# Lecture notes: designing a minibinder against an archaeal HTH bat-type domain-containing protein

The target is an HTH bat-type domain-containing protein from Archaea.

Target sequence: MHEVDGTTMRSATLLLRIPGNWIGELSAKCNASVRVLKCVPSNHTTGRSLLRIELPDNMAGHLLADQIKELGPDCHIDLTTIGPGKHVASVTNNACLICNALNEANCFLDSATSQPDGRVNWCVIAPRTNNISALVDRLKELGCEVEITSLRDQEDDGPLTFHQEKVLRTAYDMGYYDIPRTINLGDLSDKLGIARSTLNVILRRAEKRLVGQHIGRP

Starting binder, the first working design: RDEEIAELRAQLDRLDDGELRRRHGAPDFDPPLGRRHARLALEIAAQTANDRERREILALVDEIISP

Structure prediction before any mutation:
């Protein structure tokens, strides 16, 4: 189990308050949920980020764009609405202090989600724990308030074991998670050739792992 | 090599702006910009090793082309 620990990545959940961060301020101002999906380096010292923005209101895209403009972000933002209260944004910036801090510490941002109080929840992956410590120190030097809320091994890089993944995929494809459900546990257990009680445990363990990773909990 | 990414890219390339606009109910949806965002998402997914993270990014592509 621990024989490959030399290749195990570390995962940390950080709760940050970043001074002047438009994402946190937008979340607080508009009751928006902003999720940074990923950053991609460009040809120069710039980076592009892809964001999902969801609001409880069906705010029109031009009104959302106006709200973002009022916050005065130091970057170029392209926004499009893809459904009621659902928006996609791409962000292009010249010198992202966040990206620089992550790169300097050899840390990778797995996810970032805004909170209503203006803080941002980060899931960070790094080769070693001292990379995460260096990141926290750097973020504090930049004026951020930083709290480590969890730290764990990323030995489970996939959210599920191979067996759990196969069972979960079959359950999903057959409608076990549909609303309303189109297959019940009994019928699913018959199709998989697994005792009902065993199937229930496998599904609950898979669900717990996915939920835990989504909310940043061990 | 991701066959799903290639399939979504081909699907996106087959849809013209009129079809994209027809699929969306949002008055502010801008098909050229939506297409650009879908292409960026596909680029990111191709560079993403984590399966969960990749699926989340590809789900965004689905929302843009099949709302």
């Amino acid at each position: 189990m621990h024989e490959v620990d030399g290749t195990t990545m570390r995962s940390a959940t950080l709760l940050l308050r970043i001074p002047g961060n438009w994402i946190g301020e937008l979340s607080a101002k508009c009751n928006a949920s902003v999720r940074v999906l990923k950053c991609v380096p460009s040809n120069h010292t710039t980076g592009r980020s892809l964001l999902r923005i969801e609001l409880p209101d069906n705010m029109a895209g031009h009104l959302l764009a106006d709200q973002i403009k009022e916050l005065g972000p130091d970057c170029h933002i392209d926004l499009t609405t893809i459904g009621p209260g659902k928006h996609v944004a791409s962000v292009t910036n010249n010198a992202c202090l966040i990206c620089n801090a992550l790169n300097e510490a050899n840390c990778f941002l797995d996810s970032a989600t805004s909170q209503p109080d203006g803080r941002v929840n980060w899931c960070v992956i790094a080769p070693r724990t001292n990379n995460i410590s260096a990141l926290v120190d750097r973020l504090k030097e930049l004026g951020c308030e930083v709290e480590i809320t969890s730290l764990r091994d990323q030995e489970d890089d996939g959210p599920l074991t191979f067996h759990q993944e196969k069972v979960l995929r079959t359950a999903y494809d057959m409608g076990y998670y549909d609303i309303p459900r189109t297959i019940n546990l009994g019928d699913l257990s018959d199709k998989l050739g697994i005792a009902r009680s065993t199937l229930n445990v496998i599904l609950r363990r898979a669900e717990k792992r996915l939920v835990g990773q989504h909310i940043g909990r061990p | 090599r991701d066959e799903e990414i290639a399939e979504l890219r081909a699907q996106l390339d087959r849809l013209d702006d009129g079809e994209l606009r027809r699929r969306h109910g949002a008055p502010d949806f801008d098909p050229p910009l939506g297409r650009r965002h879908a292409r960026l998402a596909l680029e990111i997914a191709a560079q993403t090793a984590n399966d969960r993270e990749r699926r989340e990014i590809l789900a965004l592509v689905d929302e843009i082309i099949s709302p």

All structures and binding outcomes below were computed, not measured, and any of them could be wrong.

## 1. R55H/L60H

Both mutations sat on the binder's helix 4. With R55H/L60H in place, binding to the target was predicted to be much weaker than for the working design, which stayed as it was.

In the working design, binder R55 had no steady contact with the target, while binder L60 packed against target L50 and V88, two nonpolar side chains. With both histidines present, the model no longer placed the binder reliably, so there were no new contacts to read. Histidine is more polar than leucine and may have suited the L50/V88 patch poorly, though the two mutations were never separated.

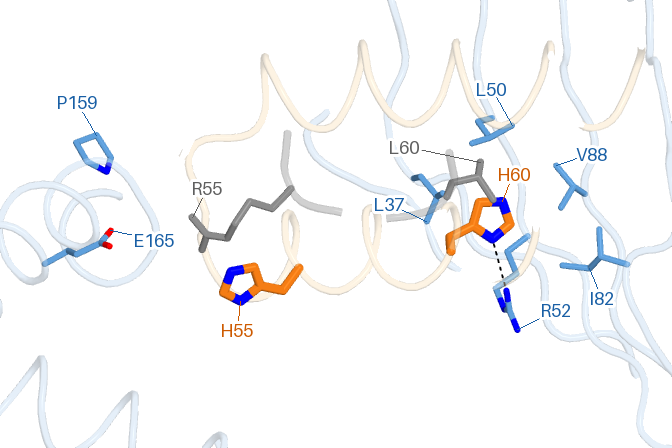
Close-up of R55H and L60H, with the old side chains in gray, the new ones in orange and target residues, including L37, L50, R52 and V88, in blue. In every panel, a dashed line is a polar contact in that particular model; the description keeps to bonds found in a majority of the models.

## 2. E43V/E56I

This step replaced two acidic residues, E43 on helix 3 and E56 on helix 4, with nonpolar ones. The computed outcome was a binder likely looser than the working design, so neither mutation was kept.

Binder E43 had formed a salt bridge with target R48; V43 made no steady contact. Binder E56 had paired with target R35 and also lain against R35 and L37; I56 kept only slight contact with those two. Losing two negative charges that faced arginines probably hurt, but the step could not show how much each one mattered.

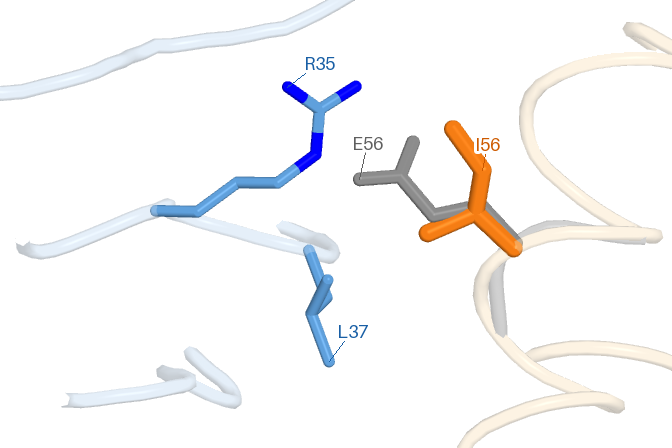
Close-up of E56I with the old binder laid onto the new pose, showing target R35 and L37.

## 3. F29I/H37F

F29 lay in a binder loop and H37 on helix 3. The binder with F29I/H37F was predicted to be a weaker hit than the working design, which was again retained.

F29 had packed on target I82; I29 packed on T81 instead. The side chain of H37 had hydrogen-bonded to S90 and to the backbone of D78 and S90, while touching D78, L79, T80, V88 and A89. F37 gave up those hydrogen bonds and packed on L50, V88 and A89. Elsewhere, binder I57 gained contact with K38 and I64 with I82, but L33 lost D78, L60 lost L50, and E43 lost its salt bridge with R48. With so many changes at once, the contacts did not reveal which mutation was responsible.

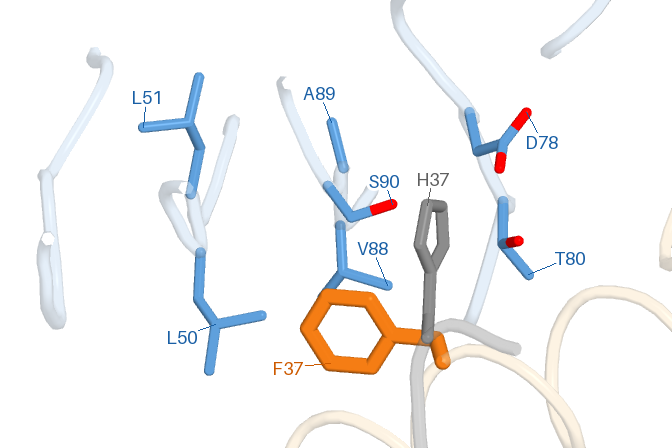
Close-up of H37F, showing target L50, L51, D78, T80, V88, A89 and S90.

## 4. L40V/L60F

Here two leucines were resized: L40 on helix 3 became smaller, and L60 on helix 4 became larger and aromatic. Binding with L40V/L60F was predicted to worsen by a wide margin, and the working design did not change.

Binder L40 had packed on target L50, and L60 on L50 and V88. The variant gave no dependable pose, so its contacts could not be compared. Both new residues were still nonpolar, so size is the likelier problem: valine may have filled too little space, phenylalanine too much, or both.

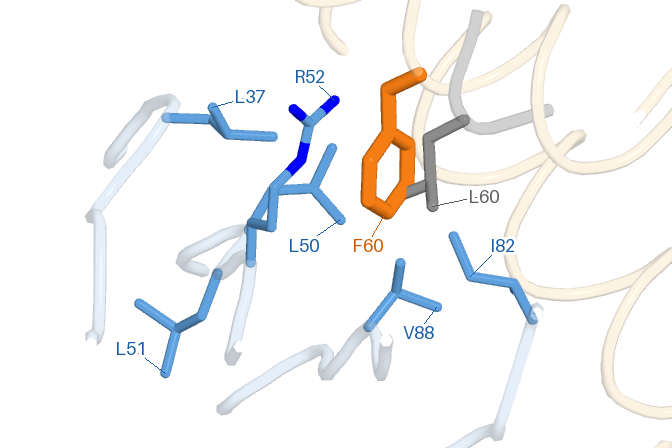
Close-up of L60F, showing target L37, L50, L51, R52, I82 and V88.

## 5. E53A

This single mutation removed a charged side chain from helix 4. Probably, E53A left the binder holding the target just as tightly as before; the working design was kept.

Binder E53 had formed a salt bridge with target K38, but its negative charge also sat close to that of target D110. A53 made no steady contact, and binder H37 lost its packing on T80. A favorable charge pair and an unfavorable one vanished together, and the two effects may have roughly cancelled.

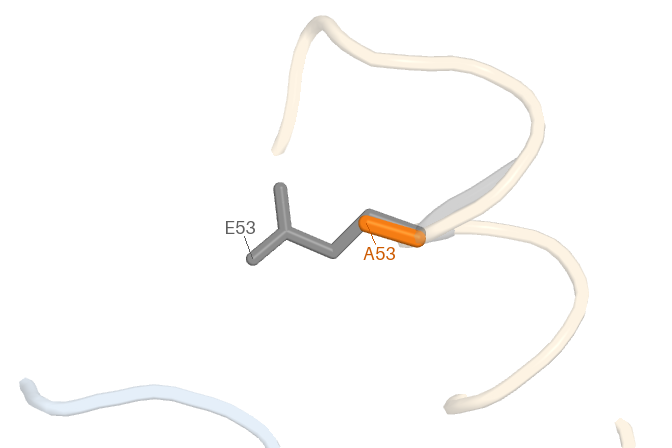
Close-up of E53A with the old binder laid onto the new pose; no target residue is close enough to be drawn.

## 6. R52E/E63K

Both mutations reversed a charge on helix 4. With R52E/E63K in place, predicted binding was about the same as for the working design, which carried on unchanged.

Binder R52 had packed on target Q213 with target R35, a like charge, nearby; E52 made no steady contact. Binder E63 had formed a salt bridge with target R52; K63 packed on I82 instead. The whole pose shifted. Binder H24 and F29 lost their contacts with I82, while H37 gained packing on S90, L60 packed on target R52, and E56 formed a salt bridge with that same arginine. These gains may have offset the losses, but the shift makes it hard to credit any one contact.

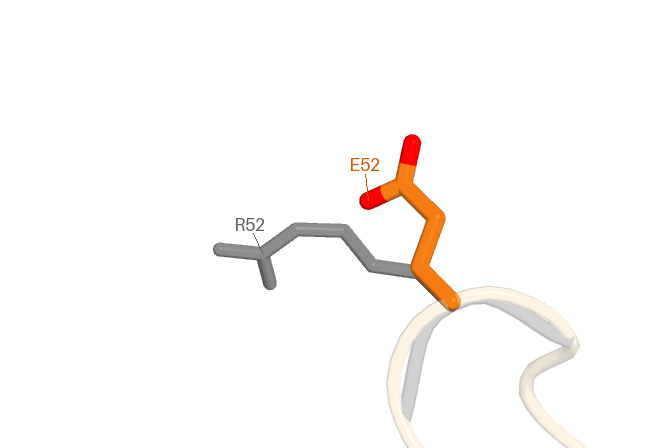
Close-up of R52E with the old binder laid onto the new pose; no target residue is close enough to be drawn.

## 7. E56M

E56 on helix 4 was revisited, this time alone and with a long nonpolar replacement. The computed outcome was a binder likely on par with the working design, so E56 stayed.

The salt bridge from binder E56 to target R35 disappeared, as did its packing on L37. M56 still packed on R35 and added F108. Methionine's long nonpolar side chain may have made up for the lost charge pair. The salt bridge at this position therefore did not look essential by itself.

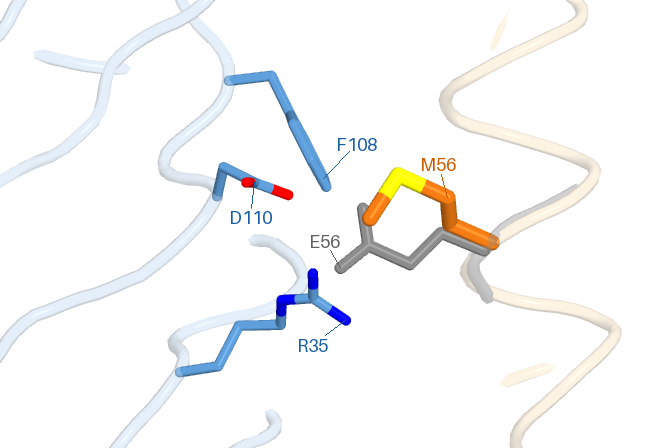
Close-up of E56M with the old binder laid onto the new pose, showing target R35, F108 and D110.

## 8. H37F/E53Q

This step paired the phenylalanine seen earlier at position 37 with a neutral, polar residue at 53. The binder with H37F/E53Q was predicted to be a stronger hit than the working design, and it became the new working design.

F37 packed on target D78, L79, T80, V88, A89 and S90, replacing the hydrogen bonds of H37. The side chain of Q53 hydrogen-bonded to K38 and to the backbone of D110, where E53 had placed a like charge. Nearby, binder N50 hydrogen-bonded to D110, and the R52 side chain to D110's backbone. There were losses too: F29 left I82, L33 left D78, and E43 lost its salt bridge with R48. Removing a negative charge beside D110 while keeping polar contacts may have helped, but the two mutations arrived together.

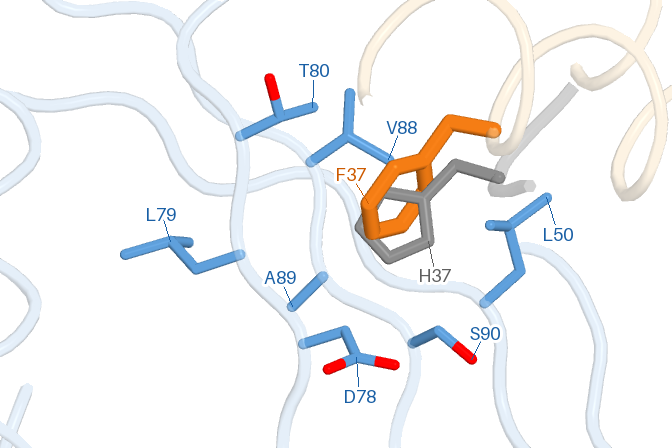
Close-up of H37F, showing target L50, D78, L79, T80, V88, A89 and S90.

## 9. F37H

This mutation restored histidine at position 37 while keeping Q53. Binding with F37H was predicted to hold level, and the working design kept F37.

H37 packed on target D78, L79, V88 and A89 and hydrogen-bonded to T80 and S90. Binder F29 gained T80, L33 gained D78 and E56 gained R35, while N50 lost its hydrogen bond to D110. Hydrogen bonds from histidine may roughly balance the wider packing of phenylalanine. With Q53 present, then, phenylalanine offered no clear advantage over histidine.

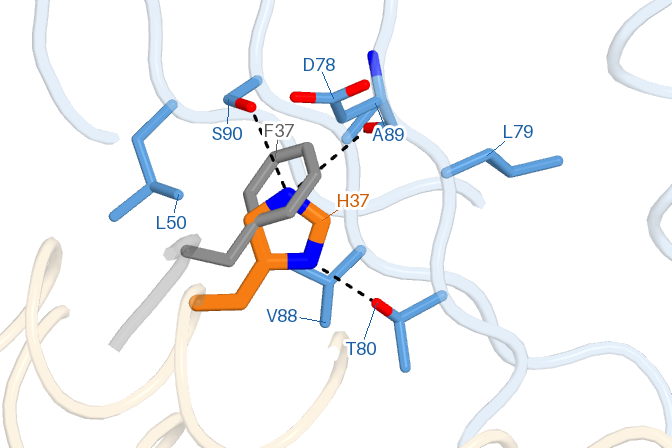
Close-up of F37H, showing target L50, D78, L79, T80, V88, A89 and S90.

## 10. A26S

A26 lay in a binder loop. Probably, A26S left the binder gripping the target just as tightly, and the working design retained alanine.

Neither A26 nor S26 made steady contact with the target. A small change in polarity at a spot that touched nothing would be expected to matter little.

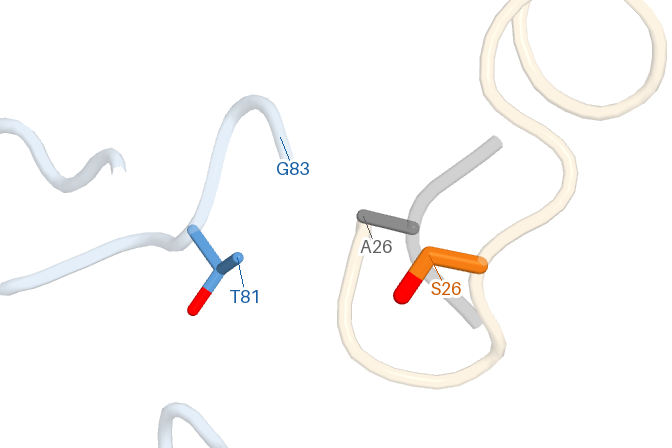
Close-up of A26S, showing target T81 and G83.

## 11. R52K

This mutation on helix 4 kept the positive charge but changed the group carrying it. With R52K in place, binding was predicted to be weaker than for the working design, so R52 was kept.

Binder R52 had formed a salt bridge with target D110 and a side-chain hydrogen bond to its backbone. K52 kept the salt bridge but lost the hydrogen bond, and target R35 remained close as a like charge. Binder Q53 gained a hydrogen bond to the backbone of L109, and E56 gained packing on R35, yet neither rescued the prediction. Arginine can form more hydrogen bonds than lysine, which may explain the difference.

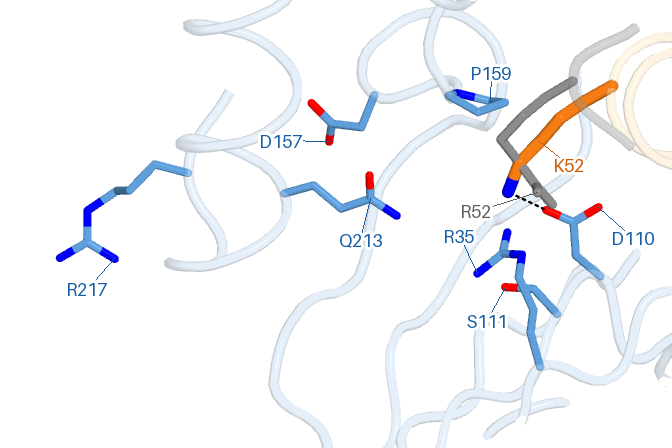
Close-up of R52K, showing target residues including R35, D110, P159 and Q213.

## 12. L33I

L33 sat on helix 3, facing a target strand. The computed outcome for L33I was a binder likely tighter than the working design, and the mutation was carried forward.

Binder L33 had packed on target T80 alone; I33 packed on D78, L79 and T80. In the nearby loop, A26 gained T81, and D28 exchanged packing on T81 for packing on G61 and a hydrogen bond from its own backbone to T80. F37 lost D78 and L79. Leucine and isoleucine match in size and are both nonpolar, so the gain may come from the different shape of the side chain.

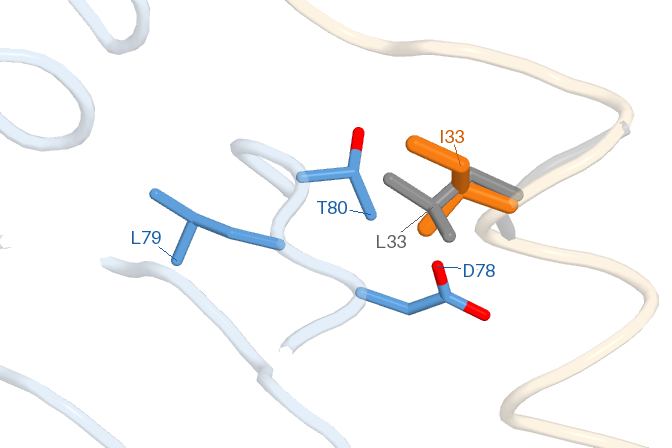
Close-up of L33I with the old binder laid onto the new pose, showing target D78, L79 and T80.

## 13. A26Y

Loop position 26 was tested again, now with a large aromatic residue. The binder with A26Y was predicted to be a comparable hit to the working design, which kept alanine.

A26 had packed on target T81; Y26 reached I82, G83 and P84. Binder D28 gained a hydrogen bond to H62, and the R52 side chain one to the backbone of D110, while I57 lost K38. The larger side chain brought more contact but no clear predicted gain, and the contacts do not explain why.

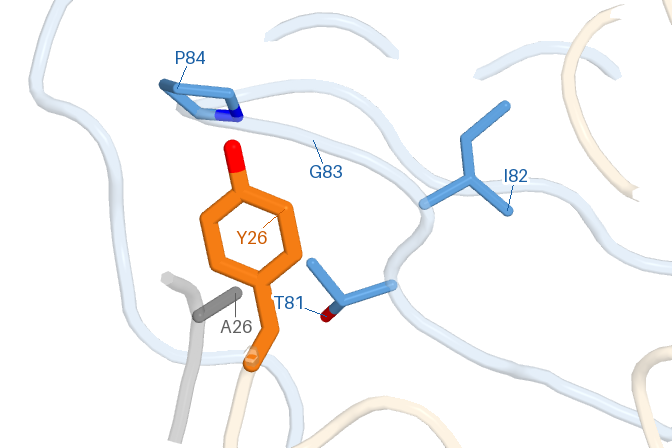
Close-up of A26Y, showing target T81, I82, G83 and P84.

## 14. F37E

This mutation put a negative charge at position 37 on helix 3. Binding with F37E was predicted to worsen greatly, and the working design kept F37.

Binder F37 had packed on target L50, V88, A89 and S90. With E37, the model found no dependable placement for the binder. A charged side chain probably fits badly against this largely nonpolar patch.

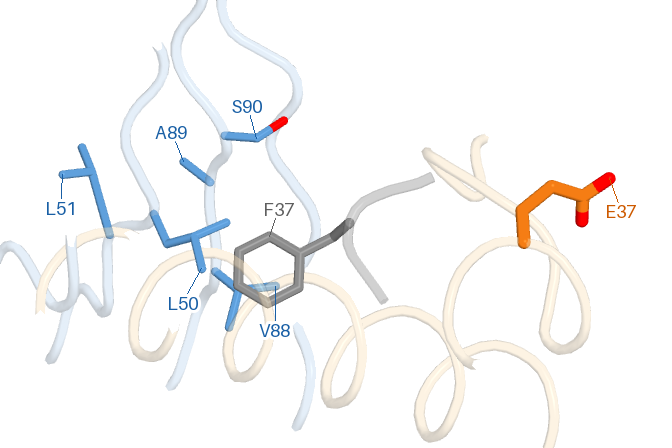
Close-up of F37E laid onto the earlier design's pose, showing target L50, L51, V88, A89 and S90.

## 15. A49T

A49 lay in a loop of the binder. Probably, A49T left the binder holding the target as tightly as before, and the working design was unchanged.

Neither alanine nor threonine made steady contact with the target, so a small increase in size and polarity there had little to act on.

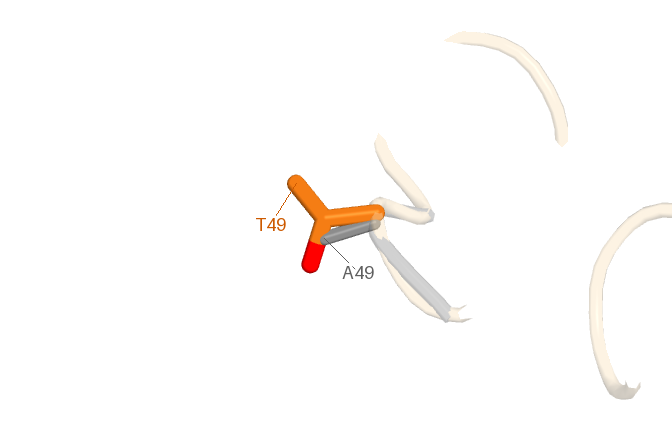
Close-up of A49T with the old binder laid onto the new pose; no target residue is close enough to be drawn.

## The final design

The best design overall was the one reached in step 12, carrying H37F, E53Q and L33I. It was predicted to bind far better than the starting design, with a confidently modelled interface.

Final binder: RDEEIAELRAQLDRLDDGELRRRHGAPDFDPPIGRRFARLALEIAAQTANDRQRREILALVDEIISP

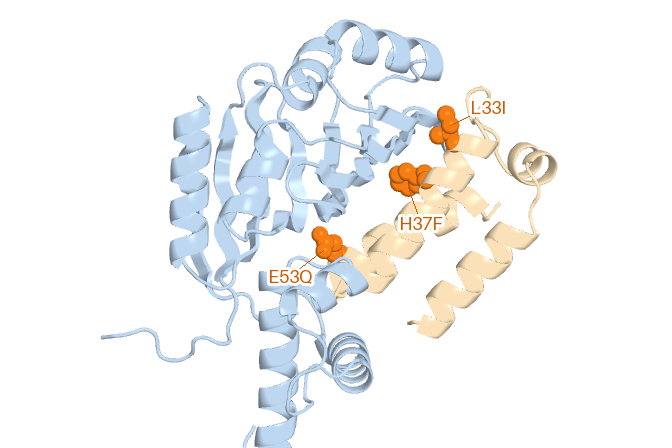
The whole final complex, with the target in pale blue, the binder in pale orange and the side chains that differ from the start as orange spheres.

## What this target wants from a binder

The predictions favor a nonpolar center edged with well-placed polar and charged groups. On helix 3, binder I33 covers target D78, L79 and T80, and isoleucine was favored over leucine there. Position 37, against L50, V88, A89 and S90, accepted phenylalanine or histidine about equally once Q53 was present, but not glutamate.

Binder L40 and L60 serve the area around L50 and V88. Leucine is the safest choice at both: every change tried at them coincided with a large predicted loss, though always alongside another mutation.

Around target D110, the predictions favor arginine at binder position 52 over lysine in the later design. Glutamine at 53 is a good partner, reaching both K38 and D110, while alanine there merely matched the original glutamate.

Acidic residues at 43 and 56 suit target R48 and R35. Methionine could stand in at 56, so the costly step was losing both acids together. Loop positions 26 and 49 tolerated what was tried and offered little.

Above all, avoid placing a negative charge against the nonpolar patch at position 37, and be wary of polar or resized side chains where leucine already packs.